The binder covers a surface of a peptidase C39 domain-containing protein where several strands and their adjoining loops present nonpolar side chains, flanked by charged ones. Every structure and binding outcome described here comes from computation, and none has been measured.

Target sequence: MSLPIVHQTQPLPDACACTCLAMLSGQPAATIIDSYHAGYRDGSMSVFEIMDKLGICAEYAEGHTLHPGNLYLLYVASLNLRGVLHQVIADMREGSLVIFDPNKGRAGKSYYYYVGHEQLPPDPLAVQLTDWGVDARIVVAPALQFSIR

Starting minibinder: GEVPATAIPSNDPEENALIVFNKDKSGKFSLFFLYPLGDVDPEDVVKSRVFYLDDDTSKVVLTYLEDGEIKERTQIVDKNDPDFKEEPVKIK

Predicted starting complex, target first:
Amino acid sequence: MSLPIVHQTQPLPDACACTCLAMLSGQPAATIIDSYHAGYRDGSMSVFEIMDKLGICAEYAEGHTLHPGNLYLLYVASLNLRGVLHQVIADMREGSLVIFDPNKGRAGKSYYYYVGHEQLPPDPLAVQLTDWGVDARIVVAPALQFSIR
Amino acid sequence: GEVPATAIPSNDPEENALIVFNKDKSGKFSLFFLYPLGDVDPEDVVKSRVFYLDDDTSKVVLTYLEDGEIKERTQIVDKNDPDFKEEPVKIK
């Protein structure tokens, strides 16, 4: 049994990547943002370089395919800004797809979720995820290292 | 040759477009632009492929459904075209 991801809402309008990394590292988003967001935004650090510093072991991946038993970082189209990418976590470790979107919890902002066709959206701001690009497959995430409790 | 690139619908209700992008293995973007779909519904897009031709041009091959039939559209995207709009990478 894998440890569940504890959701965090991005505290800044442009901090989706750092907030995803915060969820994977088990640290508050504010802490990750204080350390890495400026370098990420100006291009001096990539998500992979930040993951290395956080002890998040990831493999480069691309395409669309999500395999059961795995954890991913995805790129998705922003629901809130035209022509802008957004980053979410896709969790397939328990067989079914679960999305953790840093926009969830932002006042008035739409966010991605995923449910089977028999389930209703959890609220009016939730949008079913249908399209994505794979950014990375997460091999080791410090917040999730203990899979049996 | 074919450039490994990702294309996803932009979720723009006023203009159907794909966000087309590519990352190298270091995680840096080497390709990022908006590709207009025109009358093609994003839900009907089967796949898209991008072929890097040279430093300034790429070929986009879009496979889509129209009235239940598979169709294909090819377009050259040229950064020197005055109608081309290259956008800086934006992730939010």

The binder's first three strands and C-terminal tail supply most of the contacts. Each variant is compared with the parent sequence, the best design up to that point. Substitutions are always in the binder, and target residues are marked as such.

How does the starting design respond to Phe21→Gln, Phe29→Lys and Phe32→Leu?

Result: Predicted affinity decreases. All three phenylalanines lie against target Leu85, and Phe21 and Phe29 also meet target Tyr75. The variant cannot be placed reliably on the target, plausibly because this nonpolar cluster is dismantled.

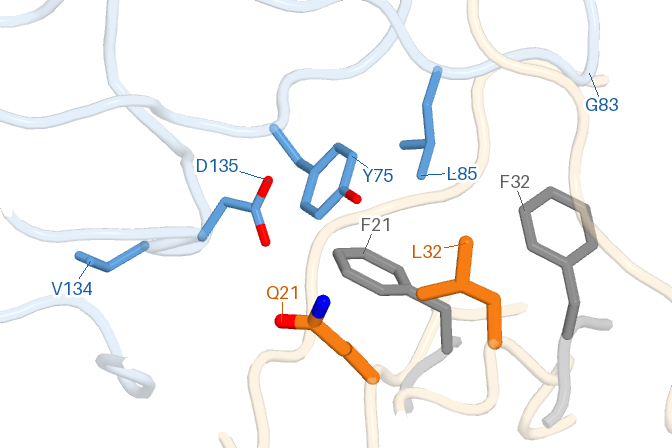
Phe21→Gln and Phe32→Leu near target Tyr75 and Leu85, with old side chains gray, new ones orange and target residues blue. Each close-up shows one of several predicted models, with close polar atoms joined by dashes; the text follows the consensus of the predictions, so the two can differ.

What follows from Ile8→Ala, Glu14→Arg and Lys25→Arg?

Result: The variant is a poorer predicted binder, with no dependable binding geometry. In the parent sequence, Ile8 nestles among target Val76, Ala77, Asp131 and Trp132, while Glu14 forms a salt bridge with target Arg82. Alanine may underfill the first site, and arginine may be repelled at the second.

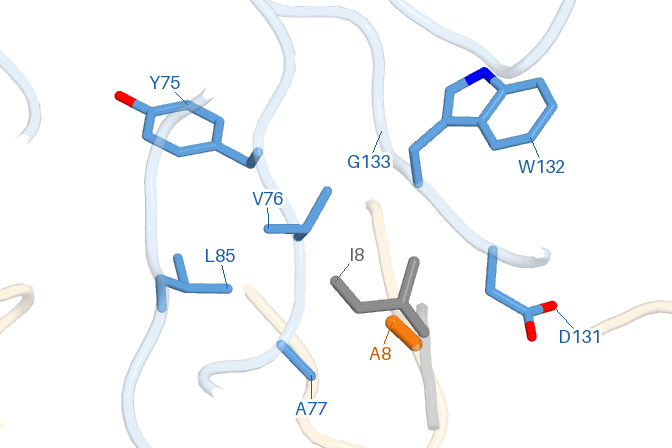
Ile8→Ala, overlaid on the parent pose, near target Val76, Ala77 and Trp132.

Do Pro9→Asn, Lys25→Tyr and Lys92→Thr help or hinder?

Result: They are predicted to impair binding. Originally Pro9 touches target Asp131, Lys25 rests on target Tyr60, and the terminal Lys92 lies against target Asp14, Leu81 and Val84. The new arrangement is too uncertain to reveal which change matters.

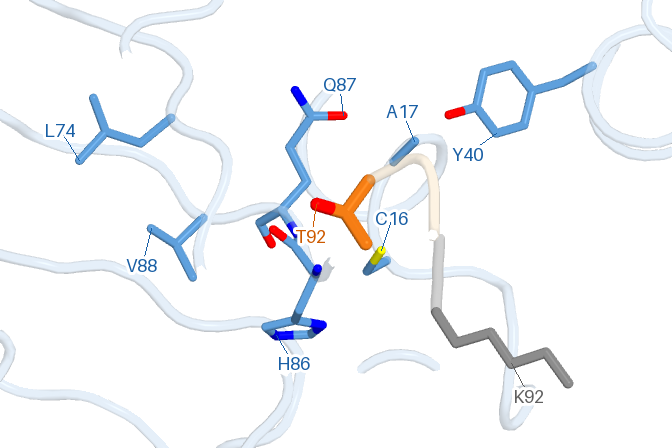
Lys92→Thr, overlaid on the parent pose, near target Cys16, His86 and Gln87.

What is the effect of Ile8→Phe, Lys25→Trp and Phe32→Asn?

Result: Predicted affinity is lower, and no trustworthy complex emerges. A rigid ring may fit poorly in Ile8's site, and polar asparagine is an unlikely replacement for Phe32 against target Leu85.

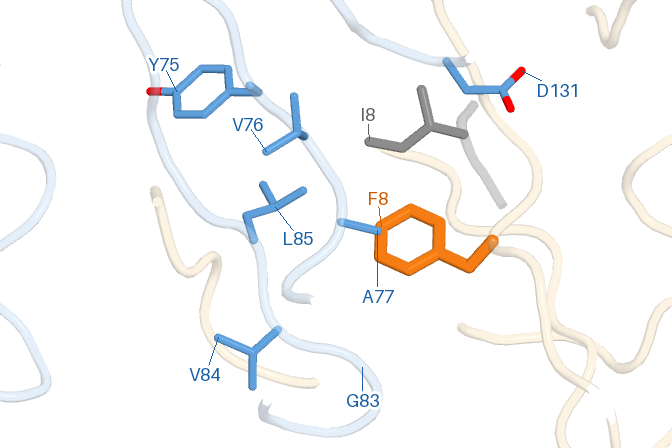
Ile8→Phe, overlaid on the parent pose, near target Tyr75, Val76 and Ala77.

How does a variant with Ile8→Tyr, Pro9→Trp, Asn11→Phe and Ile91→Ser fare?

Result: It is a poorer predicted binder whose placement is unresolved. Phenylalanine cannot reproduce Asn11's hydrogen bond to target Tyr112, and serine offers less than Ile91 to target Tyr75 and Leu85. Crowding along the first strand could also contribute.

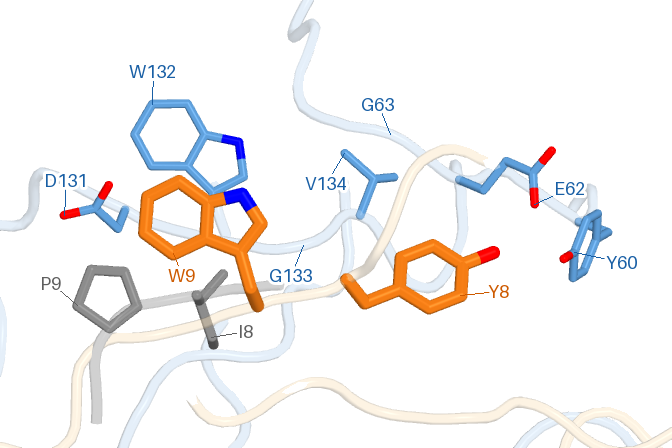
Ile8→Tyr and Pro9→Trp, overlaid on the parent pose, near target Asp131 and Trp132.

What happens with Asp83→Asn, Ile91→Pro and Lys92→Trp?

Result: These substitutions are predicted to diminish binding. Binder Asp83 has no lasting target contact, so suspicion falls on the tail, whose backbone normally pairs with target Leu85. Without a reliable pose, that remains conjecture.

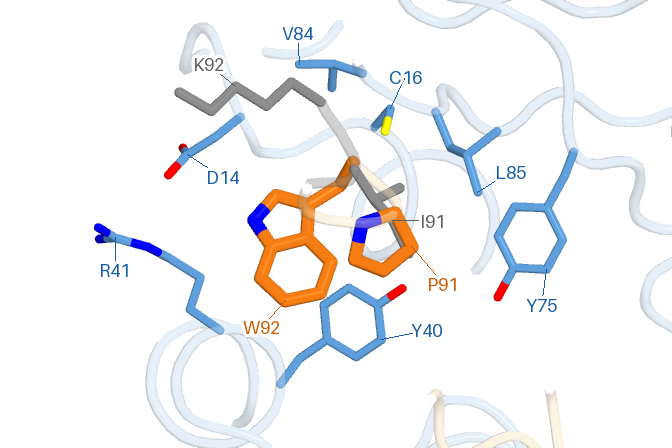
Lys92→Trp and Ile91→Pro near target Asp14, Val84 and Leu85.

Where do Pro9→His, Ser48→Val and Lys92→Ile lead?

Result: Predicted affinity increases greatly, and this variant becomes the parent sequence. His9 makes a backbone hydrogen bond to target Asp131, where proline, which lacks an amide hydrogen, only touched. Ile92 keeps the backbone pairing with target Leu85 and may suit nonpolar target Leu81 and Val84 better than lysine. Val48 makes no persistent target contact, though no substitution can be credited alone.

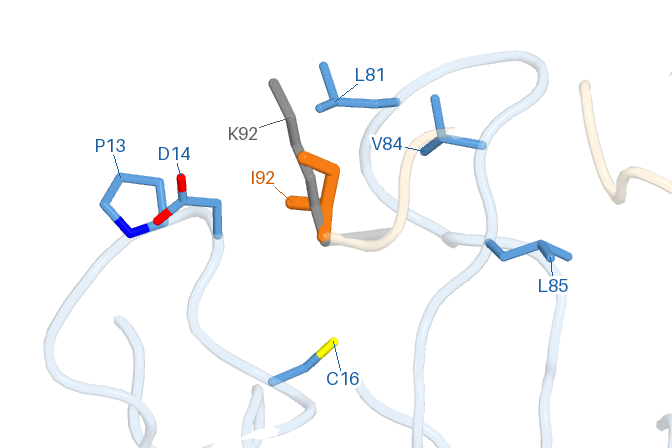
Lys92→Ile near target Asp14, Leu81 and Val84.

What do Ala7→Tyr, His9→Arg, Lys25→Phe and Gly27→His do?

Result: Predicted affinity decreases sharply. Arg9 adds a salt bridge to target Asp131 and Phe25 reaches target Phe48, but Tyr7 and His27 find no stable partner. Losses elsewhere may outweigh the gains: Lys23's backbone bond to target Tyr60 disappears, as does Phe29's contact with target Leu85.

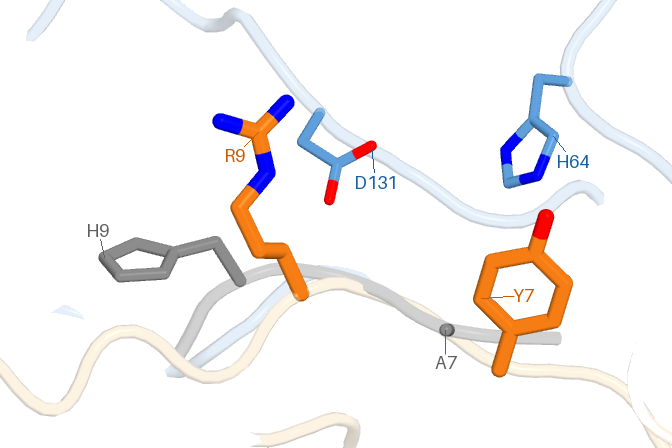
His9→Arg and Ala7→Tyr near target His64 and Asp131.

How do Asp24→Tyr, Lys25→Ile and Lys90→Met affect binding?

Result: They are predicted to impair it. Tyr24 and Ile25 only graze target Tyr60, which loses its bond to binder Lys23's backbone. Met90 also lacks Lys90's backbone pairing with target Leu85, so the added nonpolar surface seems to buy little.

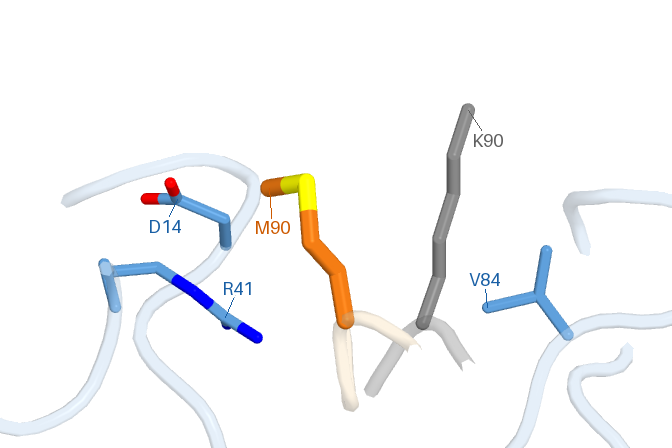
Lys90→Met near target Asp14, Arg41 and Val84.

What comes of Phe21→Tyr, Asp83→Asn, Glu86→Met and Ile92→Trp?

Result: Predicted affinity is essentially unchanged, and the parent sequence stays. Tyr21 keeps phenylalanine's partners, while Asn83 and Met86 do not engage the target. Trp92 preserves isoleucine's contacts and adds target Pro13, suggesting room for a larger nonpolar group.

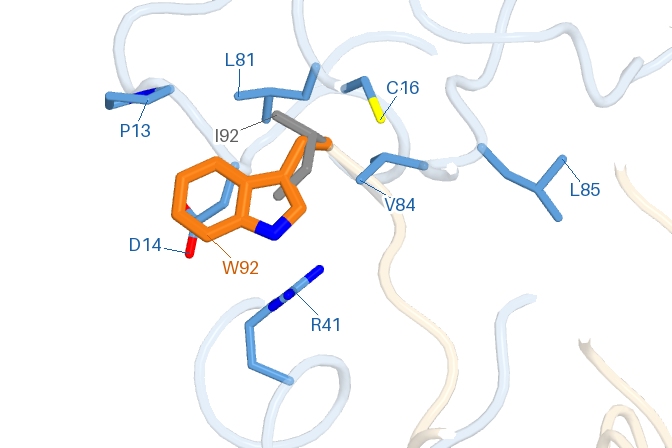
Ile92→Trp near target Pro13, Leu81 and Val84.

How does the design respond to Ile8→Met, Glu14→Arg and Phe29→Ile?

Result: It is a much poorer predicted binder. Target Arg82 loses its salt bridges to both binder positions 12 and 14, consistent with charge repulsion. Ile29 leaves target Tyr75 and only brushes target Leu85, while Met8 trades target Ala77 and Asp131 for Tyr75.

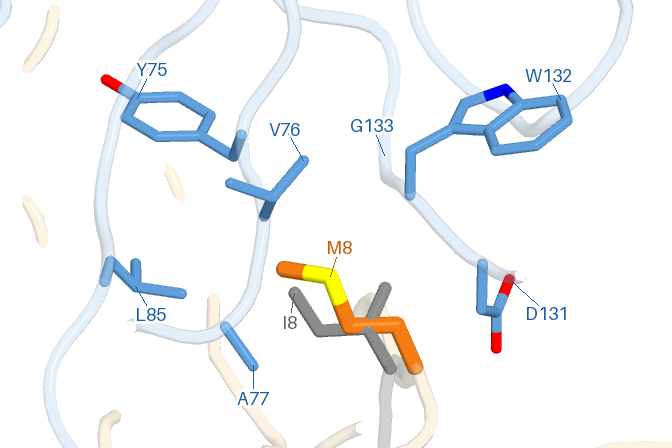
Ile8→Met near target Tyr75, Val76 and Trp132.

Do Glu43→Ser, Glu66→Asp and Ile91→Pro help or hinder?

Result: They are predicted to diminish binding markedly. Only position 91 is at the interface, where proline gives up target Tyr75 and gains target Arg41 and Gln87. The binder shifts, separating Ile8 from target Trp132 and breaking Asn11's bond to target Tyr112, which may contribute to the decline.

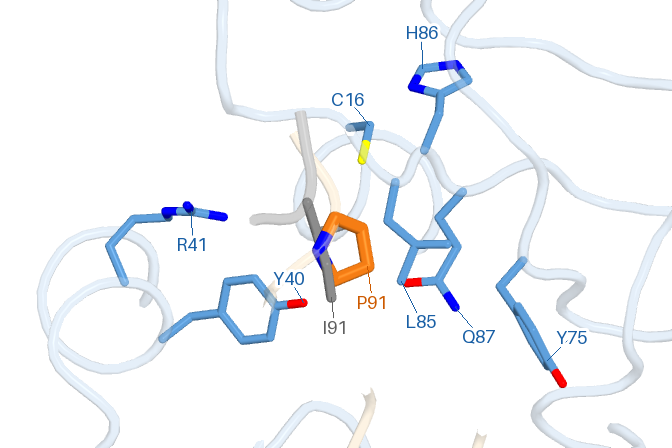
Ile91→Pro near target Arg41, Leu85 and Gln87.

What is the effect of Ala7→Val, Ser10→Glu, Lys25→Arg and Phe29→Leu?

Result: Predicted affinity is far lower. Val7 remains marginal, and Glu10 hydrogen-bonds to the backbone of target Gly83. However, Arg25 leaves target Tyr60, and both Leu29 and Ile19 lose hold of target Leu85. Thinner nonpolar coverage is a possible cause.

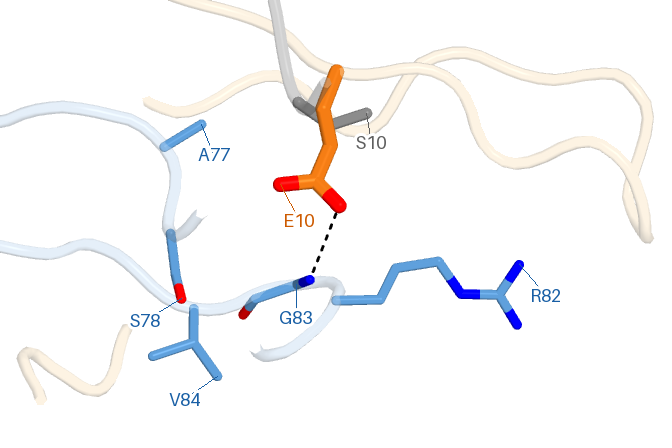
Ser10→Glu near target Ala77, Arg82 and Gly83.

What happens with Ile8→Arg, Ser10→Met and Phe29→Trp?

Result: The combination is predicted to impair binding severely, leaving no credible pose. Ser10 had little contact to lose. More likely, arginine brings an unwelcome charge to Ile8's largely nonpolar site, or tryptophan crowds target Tyr75 and Leu85.

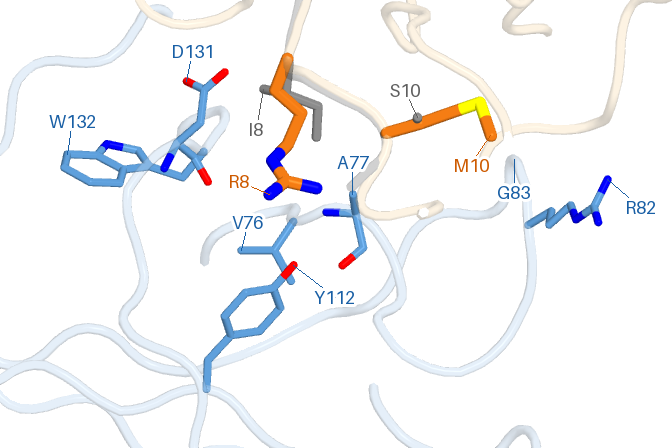
Ile8→Arg and Ser10→Met, overlaid on the parent pose, near target Val76, Ala77 and Trp132.

How does a variant with Glu14→Ala, Phe29→Tyr and Ile92→Thr fare?

Result: Predicted affinity decreases steeply, and the binder's position is uncertain. Alanine cannot form the salt bridge to target Arg82, and threonine offers less nonpolar surface to target Leu81 and Val84. Tyr29's own effect cannot be separated from these.

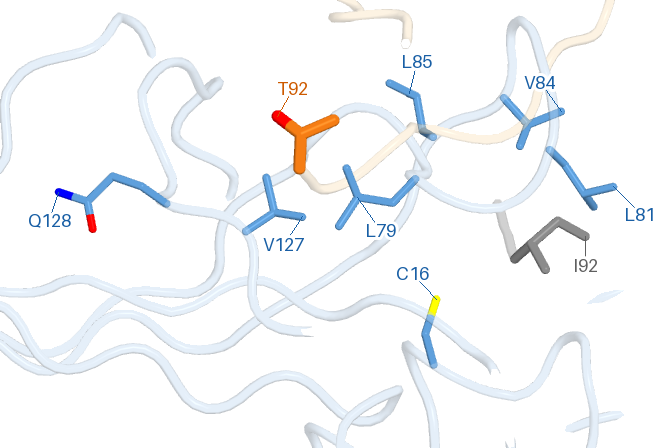
Ile92→Thr, overlaid on the parent pose, near target Leu81, Val84 and Leu85.

What follows from Ser10→Glu, Phe21→Tyr, Phe29→Tyr and Ile91→Pro?

Result: Together they are predicted to boost binding, and all four enter the parent sequence. Tyr21 hydrogen-bonds to the backbone of target Gly83 and Val84, and Tyr29 to target Asp135, while both rings still cover target Leu85. Glu10 rests on target Ala77, and Pro91's backbone bonds to target Tyr40. The binder repositions, bringing Thr6 to target Gly63 and Tyr75 but losing Asn11's bond to target Tyr112. Each substitution has already appeared in a variant with no gain, so the benefit seems to depend on context.

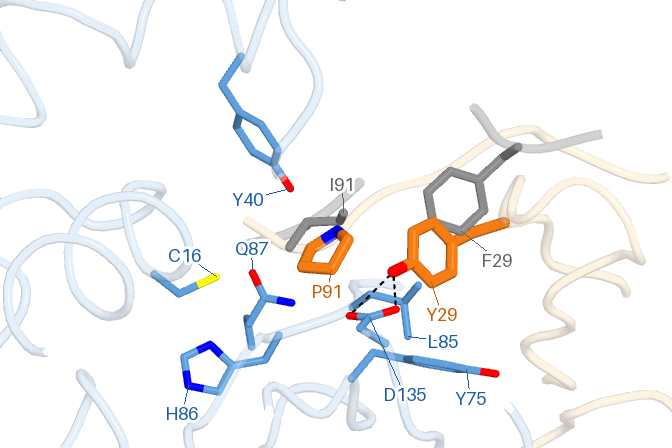
Ile91→Pro and Phe29→Tyr near target Tyr40, Tyr75, Leu85 and Asp135.

What do Glu10→Ile, Pro91→Tyr and Ile92→His do?

Result: Predicted affinity is lower. Ile10 gains target Leu79, but Tyr91 exchanges target His86 and Gln87 for Tyr75, and His92 lacks isoleucine's contact with target Arg41. Binder Thr6 also loses its hydrogen bonds and Ile8 leaves target Val76, suggesting a less secure first strand.

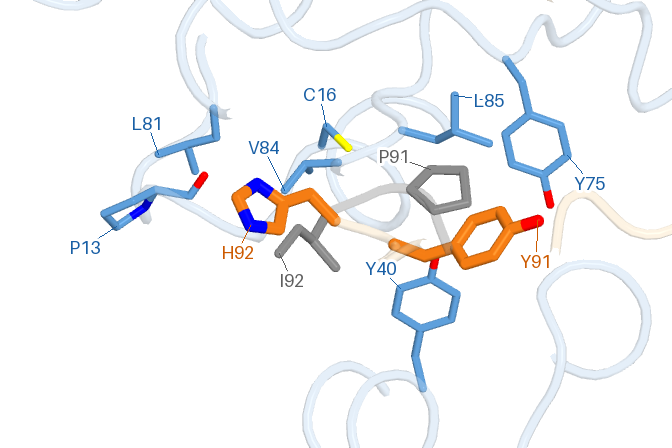
Ile92→His and Pro91→Tyr near target Tyr75, Val84 and Leu85.

The best design overall carries Pro9→His, Ser10→Glu, Phe21→Tyr, Phe29→Tyr, Ser48→Val, Ile91→Pro and Lys92→Ile. It is a far better predicted binder than the start, with a confidently modelled interface.

Final sequence: GEVPATAIHENDPEENALIVYNKDKSGKYSLFFLYPLGDVDPEDVVKVRVFYLDDDTSKVVLTYLEDGEIKERTQIVDKNDPDFKEEPVKPI

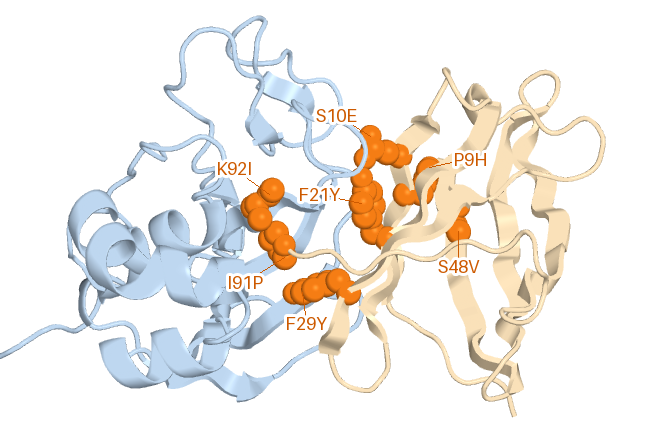
The whole final complex, with the target pale blue, the binder pale orange and side chains that differ from the start as orange spheres.

Because substitutions always come in groups here, preferences at single positions are inferences. The predictions favor aromatic rings at binder positions 21 and 29 over target Leu85 and Tyr75, with tyrosines adding hydrogen bonds in the best combination. They favor isoleucine at 8 against target Val76 and Trp132, histidine at 9 bonding to target Asp131, and acidic residues at 12 and 14 facing target Arg82. In the tail, they favor a sizeable nonpolar residue at 92 whose backbone pairs with target Leu85, while proline at 91 succeeds only alongside Glu10 and both tyrosines.

The predictions disfavor variants that replace Ile8 or Lys25, remove the negative charge at 14, put threonine at 92, or give position 29 an aliphatic, charged or oversized side chain.